The target is a MaoC-like domain-containing protein from Actinomycetes.

Target sequence: MTGQQRQQKRVVQRGLWFEEFEIGVVYEHRPGRTLTEADNVLFTTLTMNTQPLHLDAYASGQQPPFHERLVNSMLTLSTLVGLSVAQLTQGTIVANLGFTDISFPAPVRIGDTIYAETLVLDKRVSASRPGEGVVTLEHSARNQNGVVVAKATRTTLVRLQPAAASTMDSFIPDVGENPIHRAPGDQAARDE

Starting minibinder: MSEEKEELRRRIEELIQRVRQKPGFPNRDRAEMAIILYDRFVDSMTPSDLKEIIEALEELLRQ

Modelled complex:
């Protein structure tokens, strides 16, 4: 940046390009999400699930061993993936290719808060789709007590990083009235 | 796993076998749902949860 001609640096929120995923790294997502009664009722009825375990508080209240409604596990799964979007895939995902393993090791109750994290298991450049790579992710949700409530292994198609203008070509020292440098190739007219 | 939890799980497995042999099984009562919840969540259940399942199964068997 020069001291004489300033523009505000602008950073667009995005997930990671394919190259930025690191195998073996755990990405911890924030914020967490509290799953409310309204969330559970809306999702469950929206998706036409009529199970009393999710919707009938009177029957569930009498049902051992938990004595309360349980949150629909499909809501938990959807929320788990959603909590990863801002950090990992916002604007960088091409497609969700599917899941191989999904489990729900503990119940989720109305009012629980879930926190998501994602482990990168593997990545490879797509042989059939230039400019795209396949990333294999393990998503885990834990409740406020650290108990795992959902896990899912997911395969995603992610964009490779777009070609960027050279940052060295945009360099303008802040030491005087030096005109902007375009850094053309070694051809005749350099503007230095 | 604690010795207490192992004993409670063994008891539940015994009771489940007896419930499945009961005339009229499967039915739609709270004991059947308790079996379903046990099958789904047993590894995350507390001893108190497991004792509640035992009580539900025993109540069905007394009927």
């Amino acid at each position: 940046m020069t001291g004489q001609q300033r523009q505000q640096k602008r950073v667009v929120q995005r997930g990671l390009w394919f190259e930025e995923f690191e195998i073996g790294v755990v990405y911890e997502h924030r914020p967490g999400r509290t799953l409310t009664e309204a969330d559970n009722v809306l999702f469950t009825t929206l998706t036409m699930n009529t199970q009393p375990l999710h919707l009938d508080a009177y029957a569930s209240g009498q049902q051992p061993p938990f004595h309360e409604r349980l949150v629909n596990s499909m809501l938990t799964l959807s929320t788990l993936v959603g909590l990863s979007v801002a950090q990992l895939t916002q604007g960088t995902i091409v497609a969700n290719l599917g899941f191989t393993d999904i489990s729900f090791p503990a119940p989720v109750r109305i009012g629980d808060t879930i926190y998501a994290e994602t482990l990168v298991l593997d990545k490879r450049v797509s042989a059939s789709r230039p400019g795209e790579g396949v990333v294999t992710l393990e998503h885990s949700a834990r409740n406020q007590n650290g108990v795992v409530v959902a896990k899912a292994t997911r395969t995603t198609l992610v964009r490779l990083q777009p070609a960027a203008a050279s940052t060295m070509d945009s360099f303008i020292p802040d030491v005087g009235e030096n005109p902007i440098h375009r850094a053309p190739g070694d051809q005749a007219a350099r503007d230095e | 796993m604690s010795e207490e939890k192992e004993e409670l799980r063994r008891r539940i497995e015994e009771l489940i076998q007896r419930v499945r042999q009961k005339p009229g099984f499967p039915n739609r009562d709270r004991a059947e749902m308790a079996i379903i919840l046990y099958d789904r969540f047993v590894d995350s259940m507390t001893p108190s949860d497991l004792k509640e399942i035992i009580e539900a199964l025993e109540e069905l068997l007394r009927q």

All structures and binding effects described here are predicted by computer, not measured in a laboratory.

## Trial 1

The way I see it, combining p.Arg30Met, p.Met33Ala, p.Glu52Asp and p.Ala56Gly is a large loss for predicted binding. No reliable complex emerges, so the starting sequence remains the working design.

In that design, binder Arg30 hydrogen-bonds to the backbone of target Gln62, which methionine's side chain cannot do. Binder Met33 rests against target Gln63, and binder Glu52 hydrogen-bonds to target His67. Shorter replacements may not reach these partners, while glycine may loosen the binder's third helix.

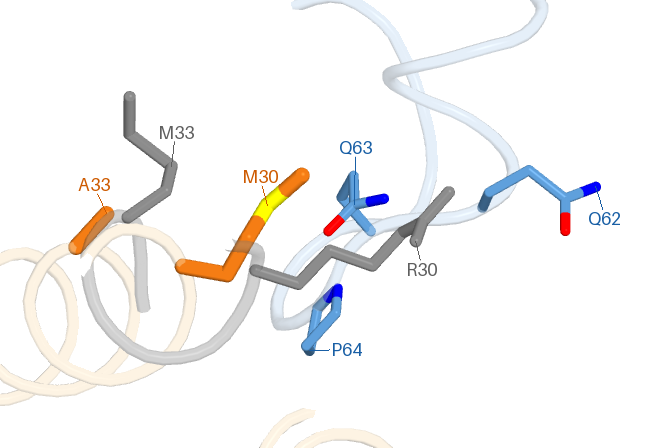
Changes p.Arg30Met and p.Met33Ala near target Gln62, Gln63 and Pro64, with old side chains gray, new ones orange and target residues blue. The close-ups each come from a single predicted structure, whose polar contacts are dashed; some don't hold up in repeat predictions, and the text doesn't count them.

## Trial 2

The p.Ile12Ala, p.Gln17Ala, p.Asp49Glu and p.Ala56His variant's predicted affinity for the target increases. It becomes the working design.

In the third helix, Asp49 lay against target Pro65. The longer Glu49 also reaches target Phe66 and forms a salt bridge with target Arg109. His56 settles against target Pro64, which alanine only grazed. These additions plausibly outweigh a lost hydrogen bond from binder Arg30's backbone to target Gln63. Positions 12 and 17, in the first helix, make no lasting target contact.

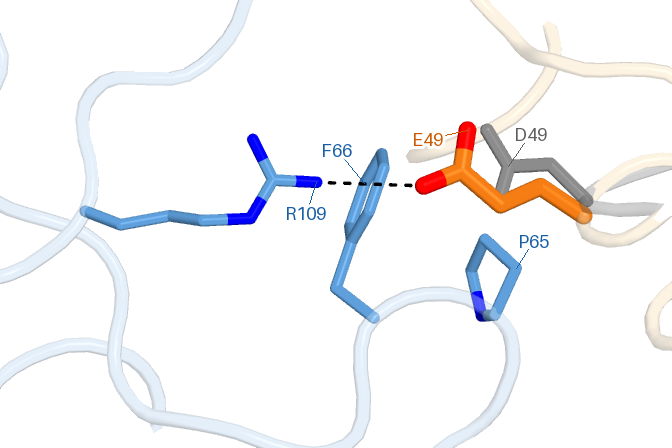
Change p.Asp49Glu with target Pro65, Phe66 and Arg109.

## Trial 3

When p.Met33Lys, p.Phe41Ile, p.Ile53Pro and p.His56Tyr enter the working design, predicted binding declines sharply. No dependable pose is found, and the changes are dropped.

Phe41, in the binder's second helix, lies against target Phe66, Pro105, Ala106 and Pro107, a nonpolar patch that isoleucine may cover poorly. Proline could also disrupt the third helix where binder Ile53 meets target Pro65.

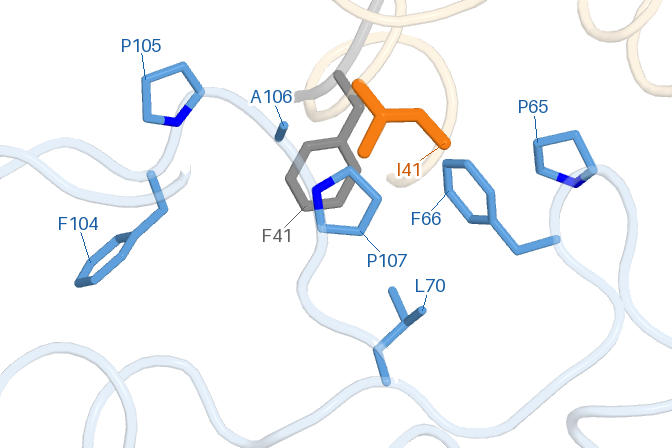
Change p.Phe41Ile with target Phe66 and Pro105 to Pro107.

## Trial 4

With p.Met33Arg, p.Phe41Met and p.Glu52Val, the binder is expected to bind far less tightly. Its placement becomes uncertain, and the working design stands.

Methionine keeps binder position 41 hydrophobic but offers no flat ring to target Phe66. Valine cannot reproduce binder Glu52's hydrogen bond to target His67, and arginine puts a charge where binder Met33 met target Gln63. Any of these could contribute.

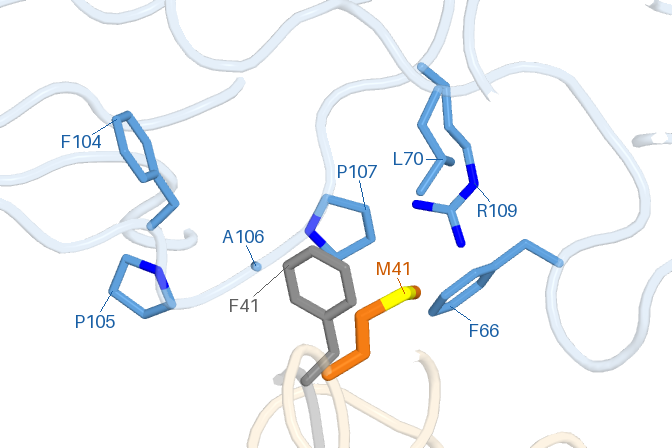
Change p.Phe41Met with target Phe66, Leu70 and Pro107.

## Trial 5

Bearing p.Leu37Lys, p.Arg40Phe and p.Glu49Ala, the binder is predicted to bind much less strongly. It has no convincing docked position and is set aside.

Binder Leu37, in the second helix, contacts target Pro65 and Phe66, where lysine's charge is probably costly to bury. Alanine gives up binder Glu49's reach and salt bridge. Phenylalanine might seem a good partner for target Phe104, which binder Arg40 touches, but any benefit is hidden in this combination.

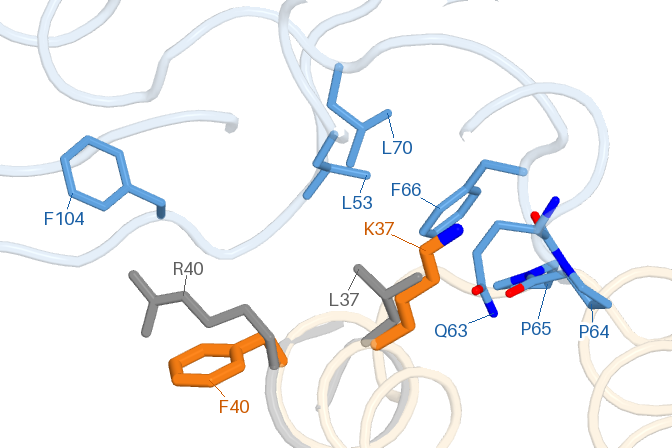
Changes p.Arg40Phe and p.Leu37Lys with target Pro65, Phe66 and Phe104.

## Trial 6

As I read it, p.Ala34Met with p.Leu37Phe and p.Ile53Arg is a major loss for modelled binding. The complex cannot be placed reliably, so nothing carries forward.

All three side chains grow beside the target loop running from Gln63 to Phe66. Binder Ala34 only brushes Gln63 and Pro64, but that need not mean there is spare room. The added bulk may hold the binder's helices away from the loop.

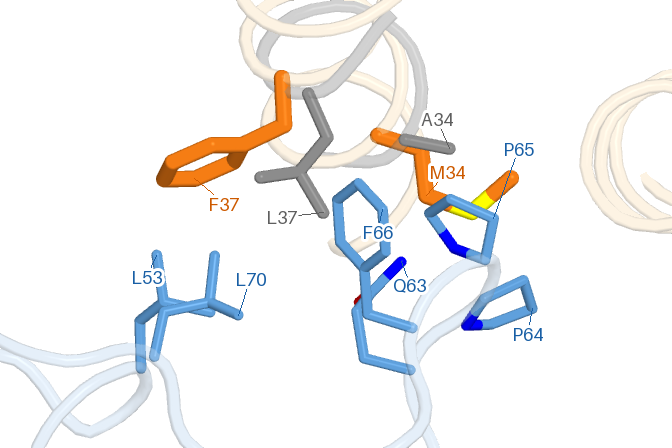
Changes p.Leu37Phe and p.Ala34Met with the target loop from Gln63 to Phe66.

## Trial 7

The p.Asp29Trp, p.Arg30Ser and p.Ile53Thr variant's computed affinity rises. It is the new working design.

Asp29, early in the second helix, had no stable target partner. Trp29 spreads its broad ring against target Pro52, Ala59 and Gln63. Ser30 hydrogen-bonds to Gln63 through both backbone and side chain, where arginine had come to make only glancing contact.

Binder Met33 now also reaches target Leu53, and binder Phe41 reaches target Leu70. Meanwhile, binder Thr53 only skims target Pro65, and binder Leu37 loses touch with it. The wider footprint probably explains the gain, though no change is tested alone.

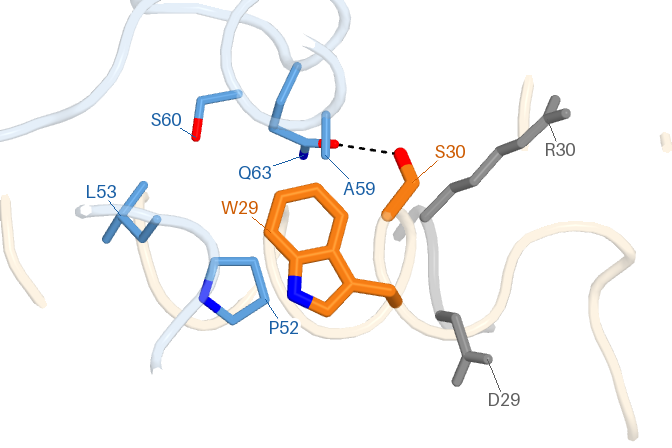
Changes p.Asp29Trp and p.Arg30Ser with target Pro52, Ala59 and Gln63.

## Trial 8

When p.Arg40Met, p.Ser44Glu and p.Glu52Ala are introduced, predicted binding falls steeply. No trustworthy pose results, and the working design is retained.

Binder Ser44, late in the second helix, hydrogen-bonds to the backbone of target Pro105 and sits against Ala106. Glutamate may be too large for such close quarters. Ala52 also forfeits the bond to target His67, whereas binder Arg40 has only faint contacts to lose, with target Ser73 and Phe104.

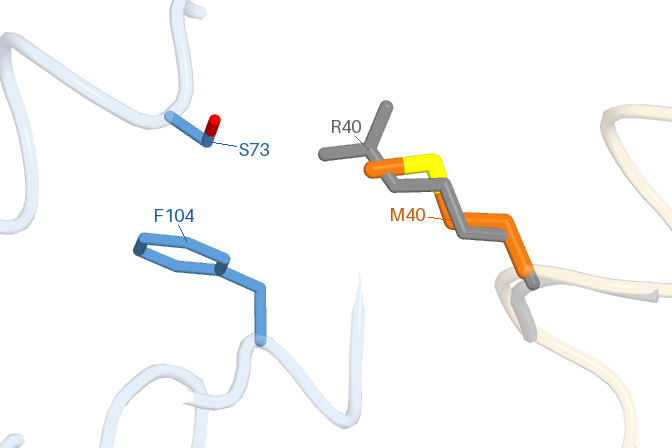
Change p.Arg40Met with target Ser73 and Phe104.

## Trial 9

With p.Met33Tyr, p.Ser44Phe and p.Glu49Asp, the binder is expected to bind much less tightly. Lacking a settled pose, the variant is discarded.

Rigid rings may crowd both the space binder Met33 fills between target Leu53 and Gln63 and the space binder Ser44 occupies beside target Ala106. Position 49 reverts to aspartate, which fell short of target Arg109 in the starting design.

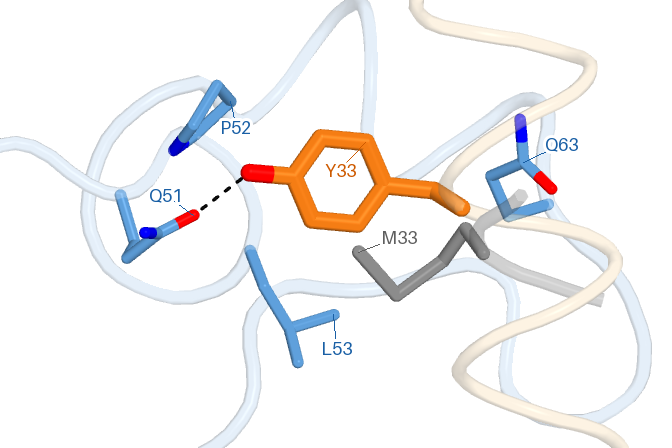
Change p.Met33Tyr with target Pro52, Leu53 and Gln63.

## Trial 10

Bearing p.Ala34Val, p.Met45Arg and p.Glu49Ile, the binder is predicted to hold the target far more weakly. No credible complex forms, and the changes are left behind.

Met45, in the loop between the binder's second and third helices, lies on target Pro65 and Phe66. Arginine brings positive charge to this nonpolar surface, while isoleucine removes the negative charge that paired with target Arg109. Valine may additionally crowd target Gln63.

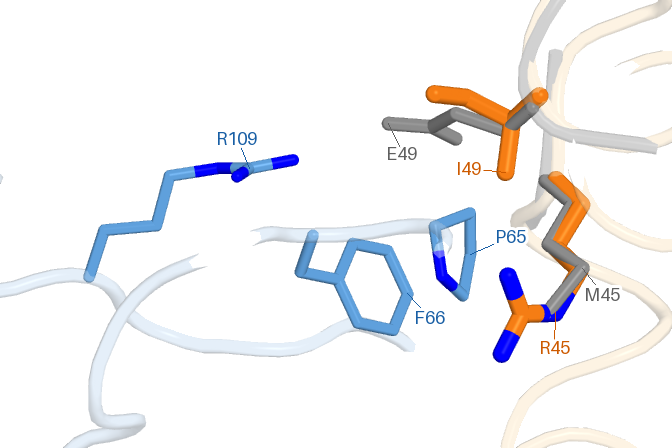
Changes p.Glu49Ile and p.Met45Arg with target Pro65, Phe66 and Arg109.

## Trial 11

To my eye, p.Met33Gln with p.Arg40Asn and p.Ser44Lys is a heavy loss for predicted binding. The pose is unreliable, and the working design stays.

Glutamine is about as long as binder Met33, but its polar tip probably suits target Leu53 less well. Lysine again puts a long side chain at position 44, close to the target backbone. Asparagine's effect at the lightly engaged position 40 is unclear.

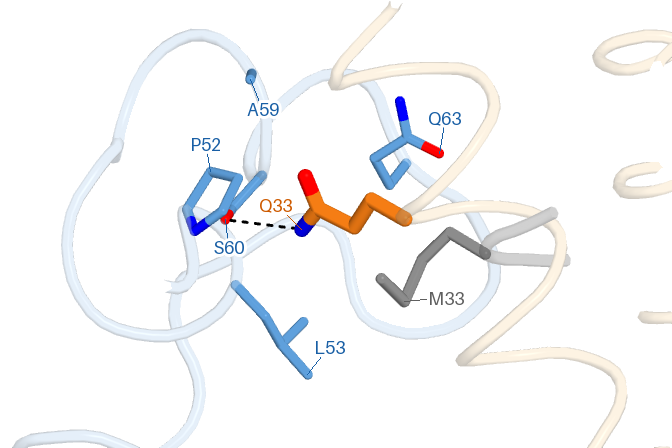
Change p.Met33Gln with target Leu53 and Gln63.

## Trial 12

The p.Trp29Phe, p.Leu37Met and p.Glu49Gln variant's predicted affinity drops greatly. It finds no well-defined position and is not kept.

Each change looks conservative. Still, phenylalanine offers less surface to target Pro52 and Ala59, methionine lacks leucine's branched shape against target Leu53 and Phe66, and glutamine cannot form the salt bridge. Small costs may add up, but the contacts do not clearly explain so large a drop.

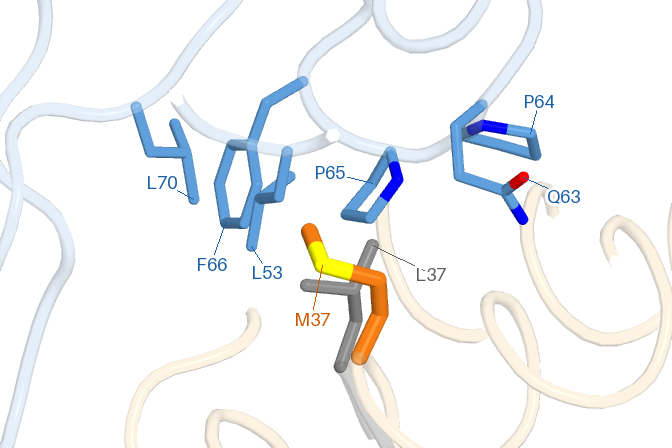
Change p.Leu37Met with target Leu53 and Phe66.

## Trial 13

When p.Phe41Val, p.Glu49Trp and p.Glu52Tyr go into the working design, modelled binding declines severely. There is no dependable pose, and the changes are abandoned.

Valine probably leaves a gap where binder Phe41 spans target Phe66, Leu70 and Pro107. The two new rings replace glutamates that lie along target Pro65 and pair with Arg109 and His67. Aromatic bulk there evidently does not compensate.

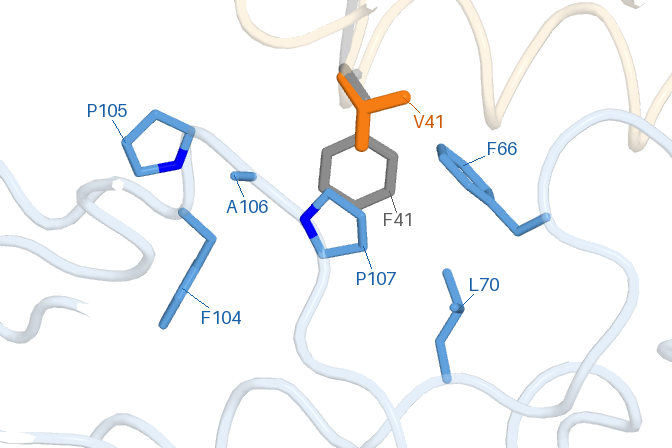
Change p.Phe41Val with target Phe66, Leu70 and Pro107.

## Trial 14

With p.Phe41Tyr, p.Ser44Ala and p.Glu49Gln, the binder is expected to bind about as tightly as before. The working design is unchanged.

Tyr41 keeps a ring against target Phe66 and Pro105 to Pro107, though it misses Leu70. Ala44 loses the hydrogen bond but still sits against target Ala106. Gln49 loses the salt bridge but still covers target Pro65 and Phe66, while binder Glu52 slips off Pro65.

Both polar links are therefore dispensable in this combination, suggesting that shape matters more at these sites. Glutamine alone is unlikely to explain trial 12.

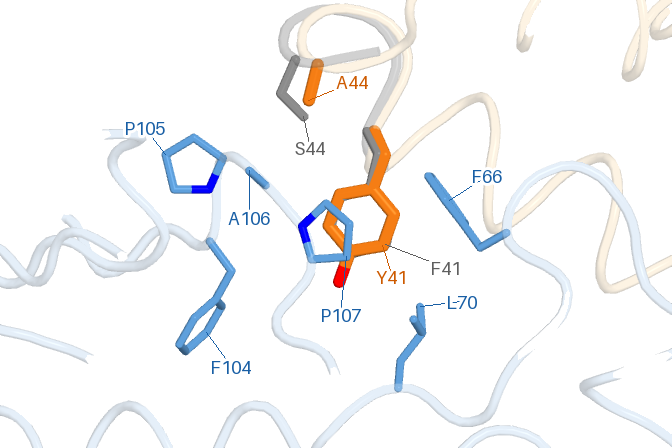
Changes p.Phe41Tyr and p.Ser44Ala with target Phe66 and Pro105 to Pro107.

## Trial 15

Bearing p.Ala34Leu, p.Phe41Pro and p.Ser44Asn, the binder is predicted to bind far less strongly. Its position is unresolved, and none of the changes is adopted.

Proline removes the aromatic ring facing target Phe66 and probably distorts the binder's second helix. Leucine and asparagine enlarge small residues facing target Gln63 and Ala106, respectively, and may obstruct a close approach.

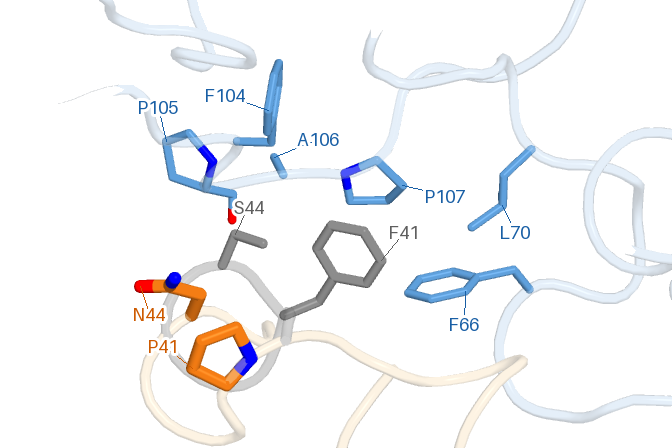
Changes p.Phe41Pro and p.Ser44Asn with target Phe66, Pro105 and Ala106.

## Trial 16

In my view, p.Arg40Asn with p.Phe41Leu and p.Ser44Asp is a large loss for computed binding. No reliable pose appears, so the working design remains.

Leucine is another nonaromatic stand-in for binder Phe41 and may fit the target's patch poorly. Aspartate puts negative charge near the backbone carbonyl of target Pro105, a likely mismatch. Asn40 again appears alongside other suspects and cannot be judged separately.

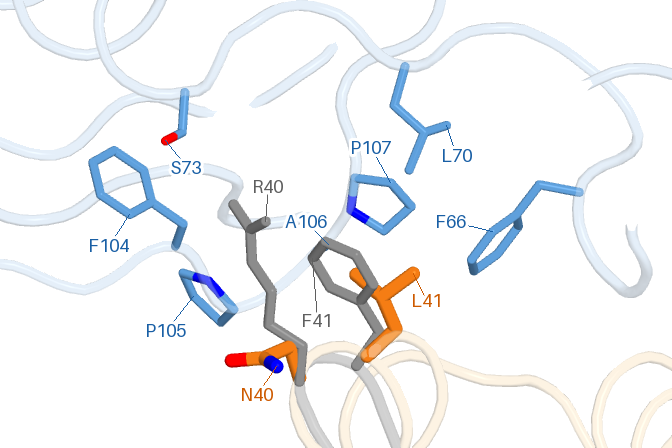
Changes p.Phe41Leu and p.Arg40Asn with target Phe66, Phe104 and Pro107.

## Trial 17

The p.Glu6Lys, p.Ala34Ser and p.Arg40Gln variant's predicted affinity increases. All three changes join the working design.

Ser34 stays small while adding a hydrogen bond to target Gln63, which alanine only brushed. Binder Ser30 loses its backbone bond to Gln63 but keeps its side-chain bond. Gln40 lightly touches target Phe104 and Pro105, and Lys6 has no persistent target contact. Ser34 offers the most visible explanation, but with one bond traded for another, the contacts do not fully account for the gain.

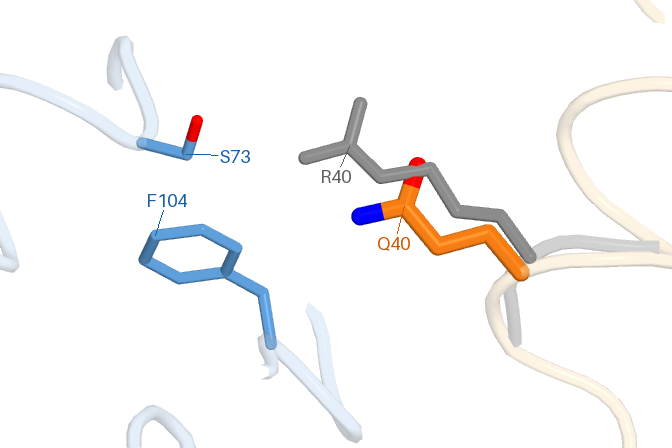
Change p.Arg40Gln with target Ser73 and Phe104.

## What the predictions favor

The best design combines the changes from trials 2, 7 and 17. It is predicted to bind far better than the starting design, with a confidently modelled interface.

Final sequence: MSEEKKELRRRAEELIARVRQKPGFPNRWSAEMSIILYDQFVDSMTPSELKETIEHLEELLRQ

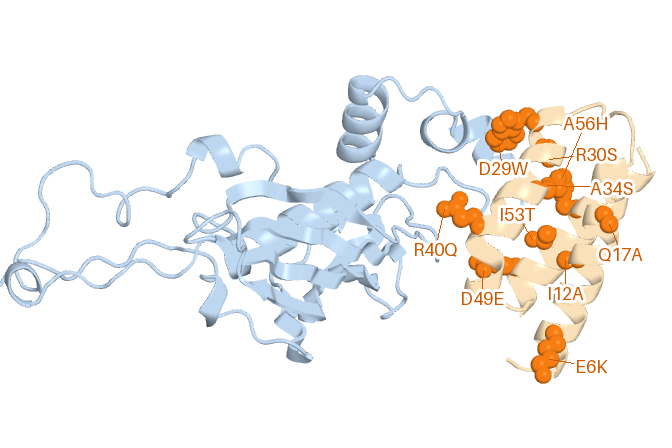
The final complex, with the target pale blue, the binder pale orange and side chains that differ from the start as orange spheres.

The predictions favor closely fitted nonpolar packing, led by the binder's second helix. Position 41 suits phenylalanine or tyrosine against target Phe66 and Pro105 to Pro107. Trp29 covers target Pro52 and Ala59, Met33 and Leu37 meet target Leu53, and Met45 rests on target Pro65 and Phe66.

Small residues are favored in between: serines at binder positions 30 and 34 to hydrogen-bond with target Gln63, and serine or alanine at 44 beside target Ala106. On the third helix, position 49 suits glutamate, which pairs with target Arg109, though glutamine can be tolerated. Binder Glu52 bonds to target His67, and binder His56 rests on target Pro64.

The predictions argue against nonaromatic residues at binder position 41, larger side chains at 34 or 44, charges at 33, 37 or 45, and prolines within the contacting helices. Because every trial combines changes, these preferences are inferences from patterns across variants.